Side-chain substitutions in a nanobody directed at a DUF3194 protein

The target, a DUF3194 domain-containing protein from Candidatus Verstraetearchaeota, has the sequence: MVIEVKALPLELVKEACEVGESAARKYVTSKVNERLINSLDIQVKYEEEEVLFSVDVFIDLSPLSGVDPERLADEAADAALSAIDKIVRGK

The starting binder is a 116-residue nanobody: EVQLVESGGGLVQAGGSLRLSCAASGSIGAIRAMGWYRQAPGKQRVVVASITGYGDTNYSNSVKGRFTISRDNAKNTVYLQMNSLKPEDTAVYYCWLQKYTRREYWGQGTQVTVSS

Backbone model:
């Protein structure tokens, strides 16, 4: 399968990655008190050759949060992807 | 999310033509590529034609010169004009859309049957 796609402008890629990270972080803190977040790692990747974005979120929560960290991470990643989509479309 | 609805399939004699349509609706967003795949009985779904967000087109070797993909951005619709149809083009044709975020969407499929 050969689908060639033109590269996105560098400034747009940088903005998309920044907005994606910010959206994921904002989502997590909207669901869980920051004091109960032991660690939060948000990785927004841009694959230059394929012209694709991906997001991975890793969360370690206090048991006191009562929140499933894997589900929260998935939801945060979705928030990031939606924000990235809006930025890329907005051009 | 995004919903894709195909139309235009049917039964046609070899040498004939059909035009497939695929309308996209919902939260469409930034389109990396749209296109058509087909699946013949007992075979894997394979790419037929694609068109990128910038209008660049690609075709499988088996349909090049006979099929034409186009897009109407105002209607969020892609078309597949299929000319000089052969019995080996018989398949279920699926509309496909991919966003820059890797999310993919598929239509329900439309049957194309080419009789000799």
């Amino acid at each position: 399968m050969v689908i060639e796609v033109k590269a996105l402008p560098l400034e747009l890629v940088k903005e998309a990655c920044e907005v994606g990270e910010s959206a994921a972080r904002k989502y997590v803190t909207s669901k869980v008190n920051e004091r109960l977040i032991n660690s939060l790692d948000i990785q927004v990747k841009y694959e230059e050759e394929e012209v694709l974005f991906s997001v991975d979120v890793f969360i370690d929560l206090s048991p006191l949060s009562g929140v499933d960290p894997e589900r929260l991470a998935d939801e945060a990643a979705d928030a990031a992807l939606s924000a990235i989509d809006k930025i890329v479309r907005g051009k | 999310e995004v919903q894709l609805v195909e139309s235009g399939g049917g039964l046609v004699q070899a040498g004939g033509s059909l035009r497939l349509s695929c309308a996209a609706s919902g939260s469409i967003g930034a389109i990396r590529a749209m296109g058509w795949y087909r699946q013949a009985p007992g075979k894997q779904r394979v790419v037929v034609a694609s068109i990128t967000g910038y209008g660049d087109t690609n075709y499988s070797n088996s349909v090049k010169g006979r099929f034409t993909i186009s897009r109407d951005n105002a209607k969020n619709t892609v078309y597949l004009q299929m000319n000089s149809l052969k019995p080996e083009d018989t398949a279920v044709y699926y509309c496909w859309l991919q966003k820059y975020t890797r999310r993919e969407y598929w239509g329900q499929g439309t049957q194309v049957t080419v009789s000799s």

The site comprises the target's N-terminal loop (Met1 to Leu8), a largely β-strand segment (Glu47 to Ser54) and a helix face (Asp78 to Arg89). The nanobody's CDR2 loop lies against the N-terminal stretch, while CDR1 and CDR3 reach all three elements. Numbering is sequential along each chain and follows no antibody scheme. Every structure and binding verdict here is predicted from a modelled interface, not measured. Each round modifies the running best, initially the starting nanobody.

Carrying R32K, the complex in the first round is predicted to be far less stable than the running best. Binder Arg32 rests against target Val5 and Leu52 and hydrogen-bonds to the backbone of Glu50 and Val51. The lysine variant has no reliable pose, which suggests that positive charge cannot replace the branched hydrogen-bonding group of arginine.

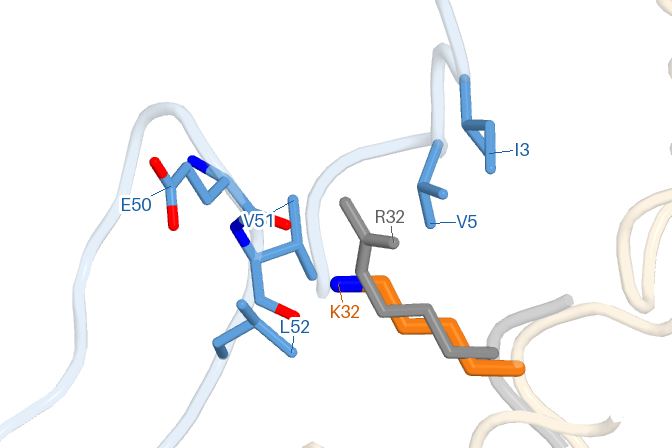
R32K overlaid on the earlier pose, with the old side chain gray, the new one orange and target residues, including Val5, Glu50 and Val51, blue. The close-ups each come from a single predicted structure, whose polar contacts are dashed; the description keeps to bonds found in a majority of the models.

Against the running best, Y100D likely loses heavily on binding. Binder Tyr100 sits among target Leu8, Val51, Phe53 and Val88 and forms a backbone hydrogen bond with Phe53. The variant cannot be placed with confidence; a short, charged aspartate presumably fills this hydrophobic patch poorly and is costly to bury.

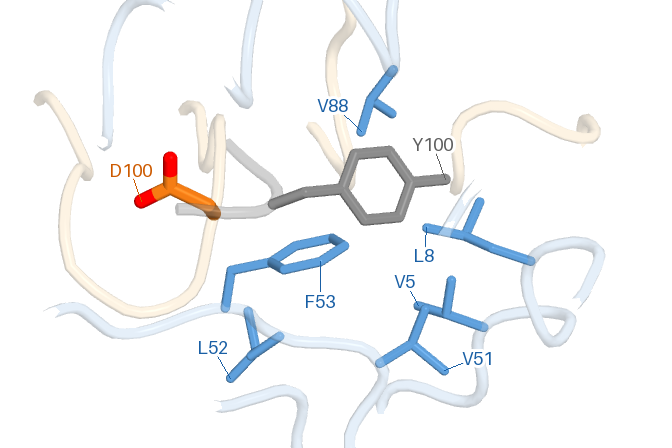
Y100D overlaid on the earlier pose, among target Leu8, Val51, Phe53 and Val88.

With N58K and R102G, the binder is predicted to underperform the running best. Its Asn58 has no stable partner, whereas Arg102 forms salt bridges with target Glu47 and Glu50 and leans on Leu52. Glycine can do neither, but the pose is uncertain and the two substitutions cannot be separated.

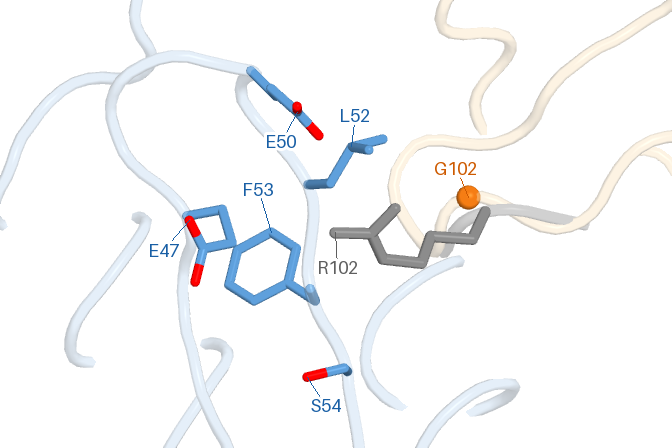
R102G beside target Glu47, Glu50 and Leu52.

For T52V with Y100N, the computed call is far worse. Binder Thr52 ordinarily touches target Val5, and no dependable pose shows whether valine does so. Asparagine, like aspartate, removes the ring at position 100, a plausible cause, although T52V may contribute.

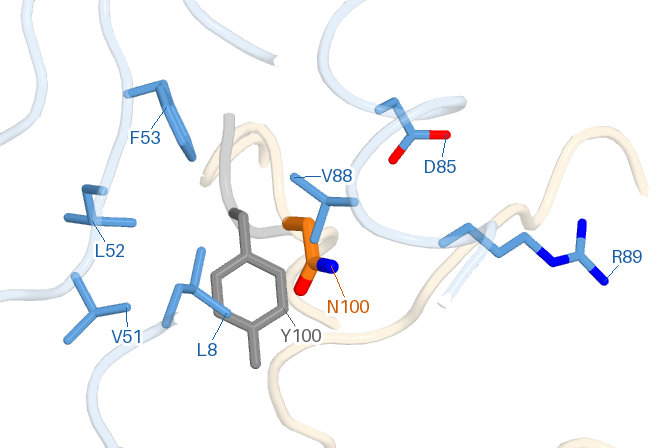
Y100N overlaid on the earlier pose, among target Leu8, Val51, Phe53 and Val88.

Carrying R102H, the modelled complex appears far less stable than the running best, and its geometry is unresolved. Histidine is shorter than arginine and mostly neutral, so it probably cannot maintain the salt bridges to target Glu47 and Glu50.

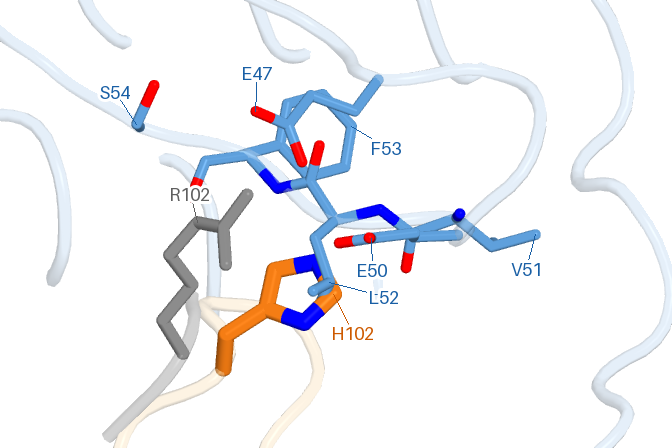
R102H overlaid on the earlier pose, near target Glu47, Glu50 and Leu52.

Against the running best, A33L with R103Q likely wins on binding. Binder Ala33 only grazes target Ile3, while leucine reaches both Ile3 and Val5; Gln103 gives up a salt bridge to target Asp78. Elsewhere, binder Tyr54 gains contact with Val5, and Tyr54 and Asn58 form hydrogen bonds to the target backbone at Lys6 and Val2, respectively. Binder Tyr37 and Trp96 release Met1 and Ile3, and Arg102 loses its bridge to Glu50. A closer fit along the N-terminal loop may outweigh these losses, though neither substitution is tested alone. Both are carried forward.

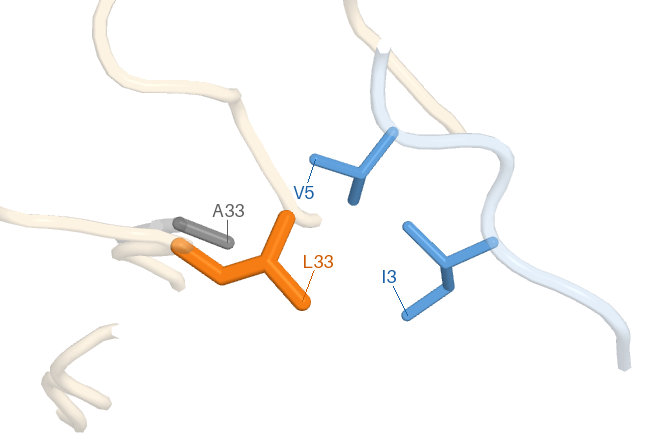
A33L beside target Ile3 and Val5.

With L33F, the binder is expected to fall far short of the new running best. No trustworthy pose emerges; a rigid ring may be too large for the space that leucine occupies against target Ile3 and Val5.

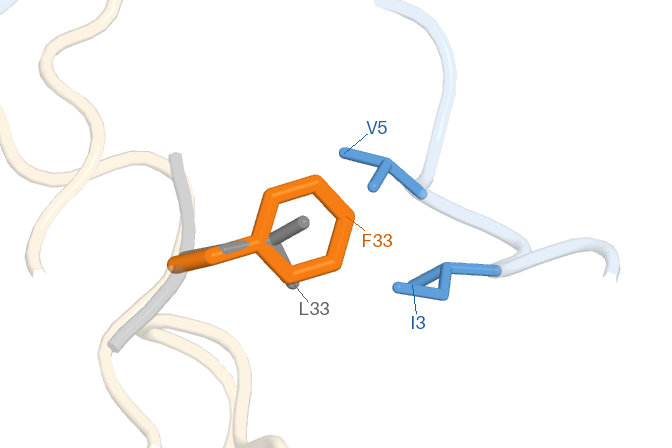
L33F overlaid on the earlier pose, beside target Ile3 and Val5.

For Y54R with N58R, the predicted call is worse. Binder Arg58 keeps the Met1 contact and Val2 hydrogen bond of asparagine and adds packing against target Val2 and Ile3. Arg54 still touches target Lys6, but loses the backbone bond and the Val5 contact and brings two positive charges together. Those costs may exceed any gain at position 58.

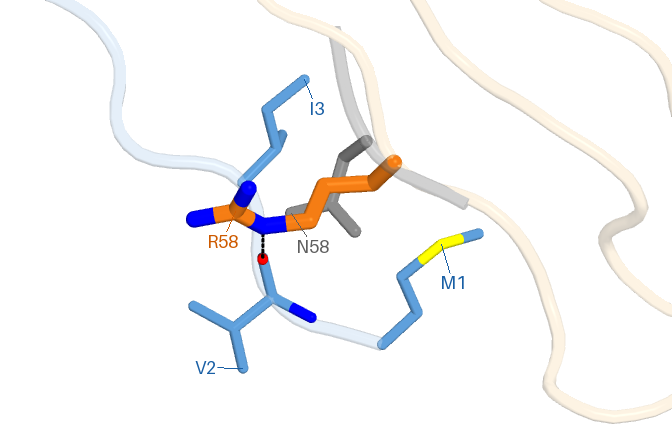
N58R beside target Met1, Val2 and Ile3.

Carrying Y54F and N58W, the complex is computed to be far less stable than the running best. The original binder residues both hydrogen-bond to the backbone of the target's N-terminal loop. Phenylalanine lacks the tyrosine hydroxyl and tryptophan is much bulkier than asparagine, so both bonds may be at risk, but there is no settled pose to confirm this.

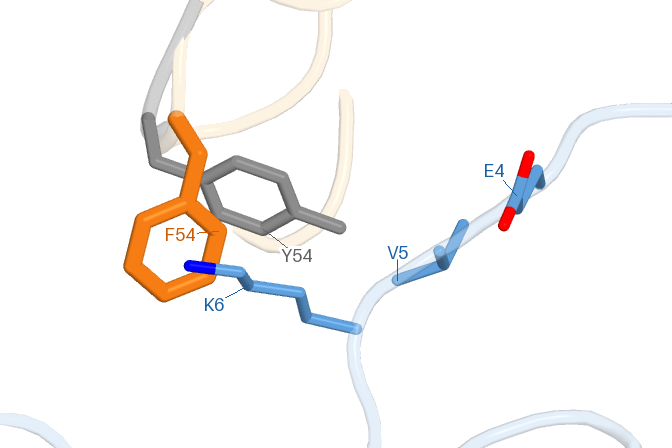
Y54F beside target Glu4, Val5 and Lys6.

Tried again on the current running best, R32K likely loses on binding by a wide margin. Here binder Arg32 has a salt bridge to target Glu50 as well as its backbone bonds. Lysine preserves the charge yet again yields no reliable placement, pointing to a need for arginine's shape.

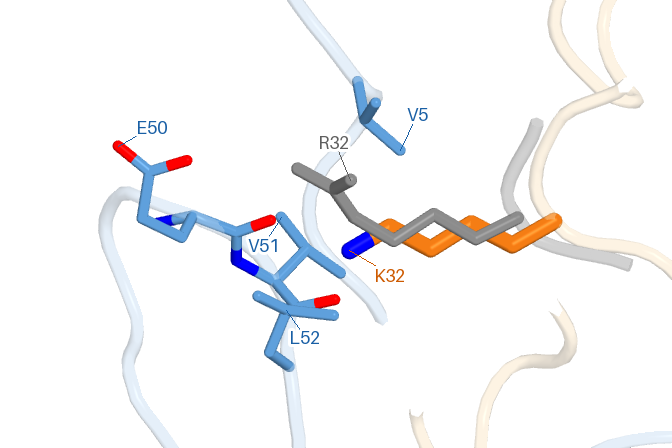
R32K overlaid on the earlier pose, near target Val5, Glu50, Val51 and Leu52.

With S50H, the binder is predicted to outperform the running best. Its Ser50 scarcely reaches target Ile3, whereas histidine lies against both Met1 and Ile3. The ring seems to fill space that serine leaves open, although binder Tyr54 loses contact with target Val5. S50H joins A33L and R103Q in the running best.

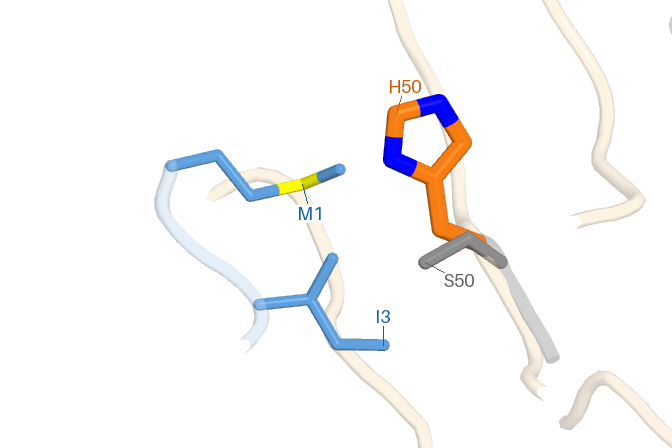
S50H beside target Met1 and Ile3.

For Y54W, the computed call is worse. Tryptophan still rests on target Lys6 but lacks the hydrogen bond that tyrosine makes to its backbone. This single substitution suggests that aromatic packing alone does not satisfy the position.

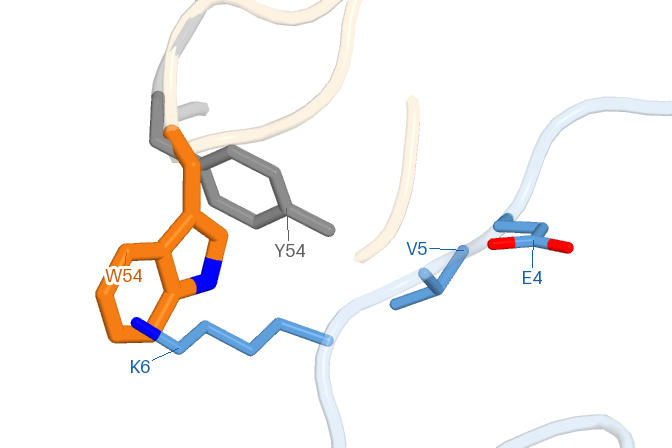
Y54W beside target Glu4, Val5 and Lys6.

Carrying L33W, the modelled complex appears far less stable than the running best. Its arrangement is uncertain, as with phenylalanine, and the two results together imply that the space beside target Ile3 and Val5 cannot take a large aromatic group.

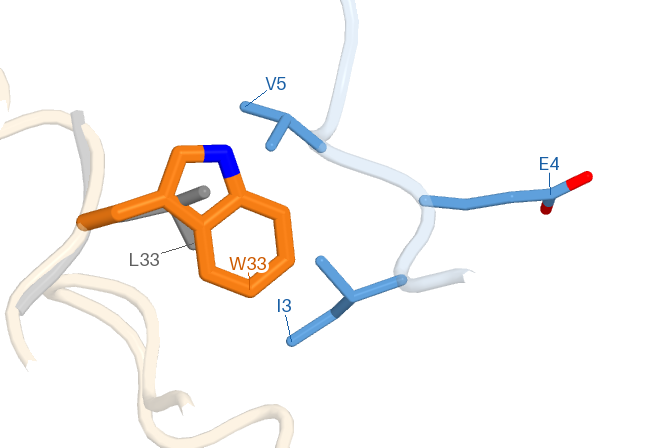
L33W overlaid on the earlier pose, beside target Ile3, Glu4 and Val5.

Against the running best, A30F with T101S likely loses greatly on binding. Both binder positions face the target helix: Ala30 touches Val88 and Arg89 and bonds through its backbone to Asp85, while Thr101 meets Leu81, Ile84 and Asp85. Phenylalanine may crowd the helix, and serine removes a methyl group, but the variant has no firm pose and either could be responsible.

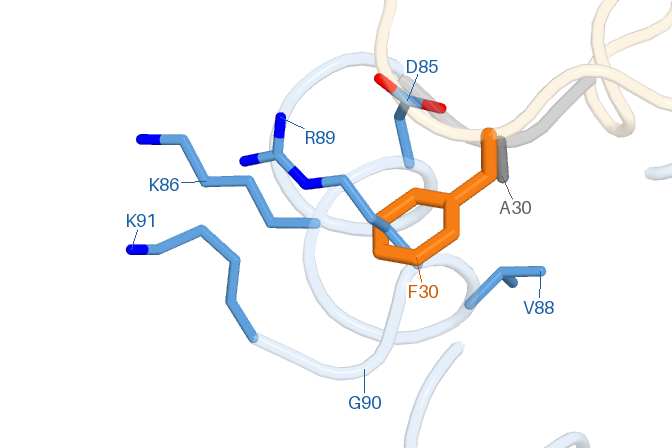
A30F overlaid on the earlier pose, near target Asp85, Val88 and Arg89.

With R32K and Y54E, the binder is expected to perform far below the running best. Its Lys32 contacts target Val5, Val51 and Leu52 and keeps the backbone bond to Glu50, but not that to Val51. Glu54 only brushes target Lys6, despite their opposite charges, and loses the backbone bond there. Both missing bonds may contribute.

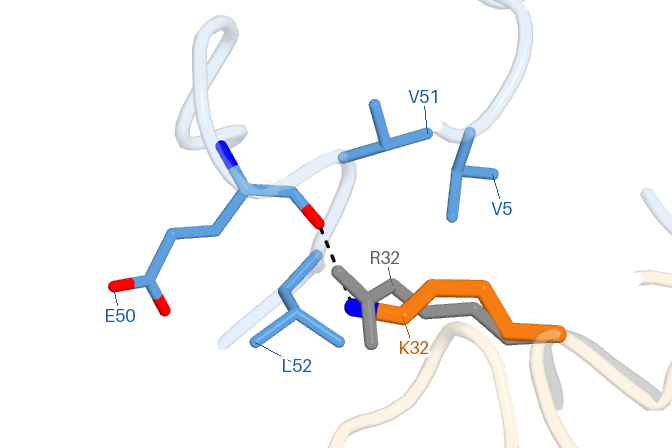
R32K beside target Val5, Glu50, Val51 and Leu52.

For Y100F, the predicted call is worse. Phenylalanine retains target Leu8, Val51 and Val88, adds Val5 and keeps the backbone bond with Phe53, but no longer packs against that residue. Binder His50 also loses its contact with Ile3, and Tyr54 its bond to Lys6. The hydroxyl may therefore help to seat the ring and, indirectly, CDR2.

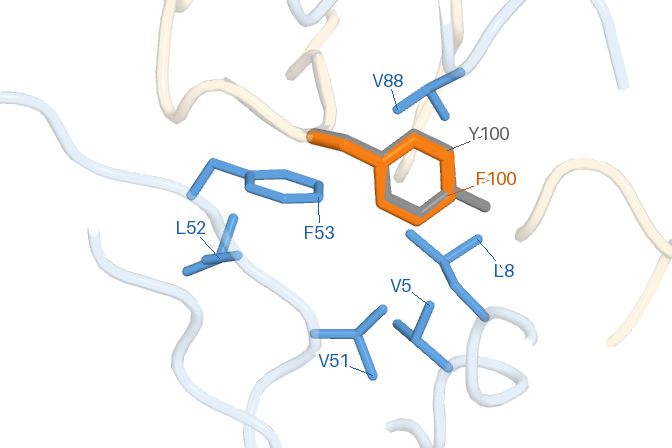
Y100F among target Val5, Leu8, Val51, Phe53 and Val88.

Carrying R32Y and T101S, the complex is predicted to be far less stable than the running best and cannot be reliably posed. Tyrosine is unlikely to reproduce arginine's bonds to the target backbone, and serine offers the helix less surface. Their separate effects are unknown.

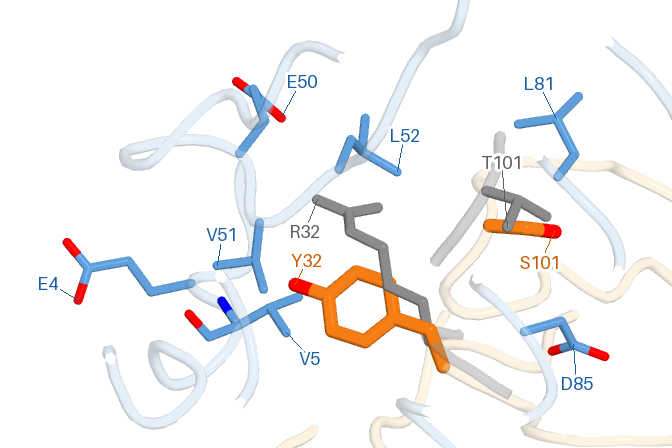
R32Y and T101S overlaid on the earlier pose, with target Glu50, Val51, Leu81 and Asp85.

Against the running best, G29D likely loses on binding by a large margin. Binder Gly29 makes only glancing contact with target Asp85 and Arg89, while aspartate lies against Arg89. This added contact does not explain the loss; repulsion from Asp85 or reduced backbone freedom are possibilities.

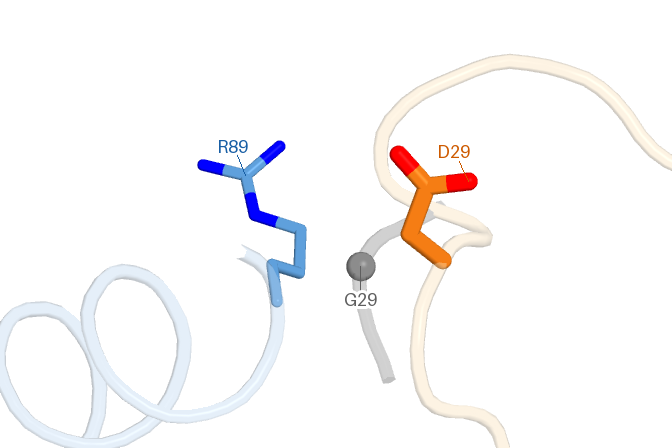
G29D beside target Arg89, with the old binder overlaid on the new pose.

The best design overall carries A33L, S50H and R103Q. It is predicted to bind far better than the starting nanobody, with moderate confidence in the modelled interface. Its sequence is: EVQLVESGGGLVQAGGSLRLSCAASGSIGAIRLMGWYRQAPGKQRVVVAHITGYGDTNYSNSVKGRFTISRDNAKNTVYLQMNSLKPEDTAVYYCWLQKYTRQEYWGQGTQVTVSS

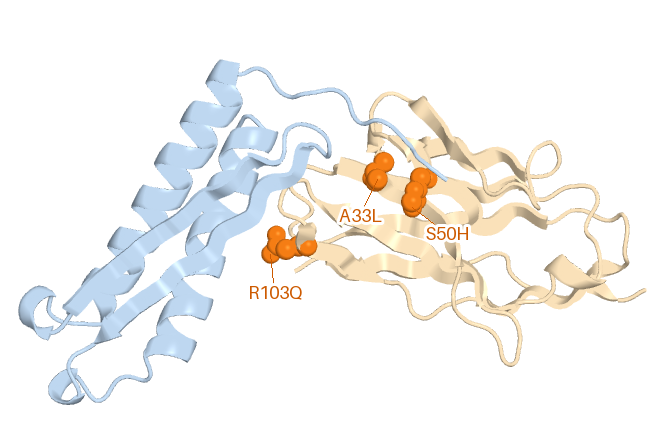
The final complex, with the target pale blue, the binder pale orange and the side chains from A33L, S50H and R103Q as orange spheres.

The predictions favor a binder that keeps Arg32 for bonding to the target backbone at Glu50 and Val51, Tyr100 for the hydrophobic patch between strand and helix, and Arg102 opposite target Glu47. Along the N-terminal loop they favor medium-sized side chains, Leu33 and His50, covering target Met1, Ile3 and Val5, flanked by Tyr54 and Asn58 as hydrogen-bond partners for its backbone. At the helix, the favored design retains Gly29, Ala30 and Thr101, though the latter two are changed only in pairs, along with an untested salt bridge from Lys99 to target Asp85. The bridge from binder Arg103 appears dispensable, at least alongside Leu33. The predictions argue against large aromatics at position 33, small polar residues at 100 and aspartate at 29, and against seemingly conservative substitutions such as R32K, Y54W and Y100F, which keep a charge or a ring but alter its hydrogen-bonding groups.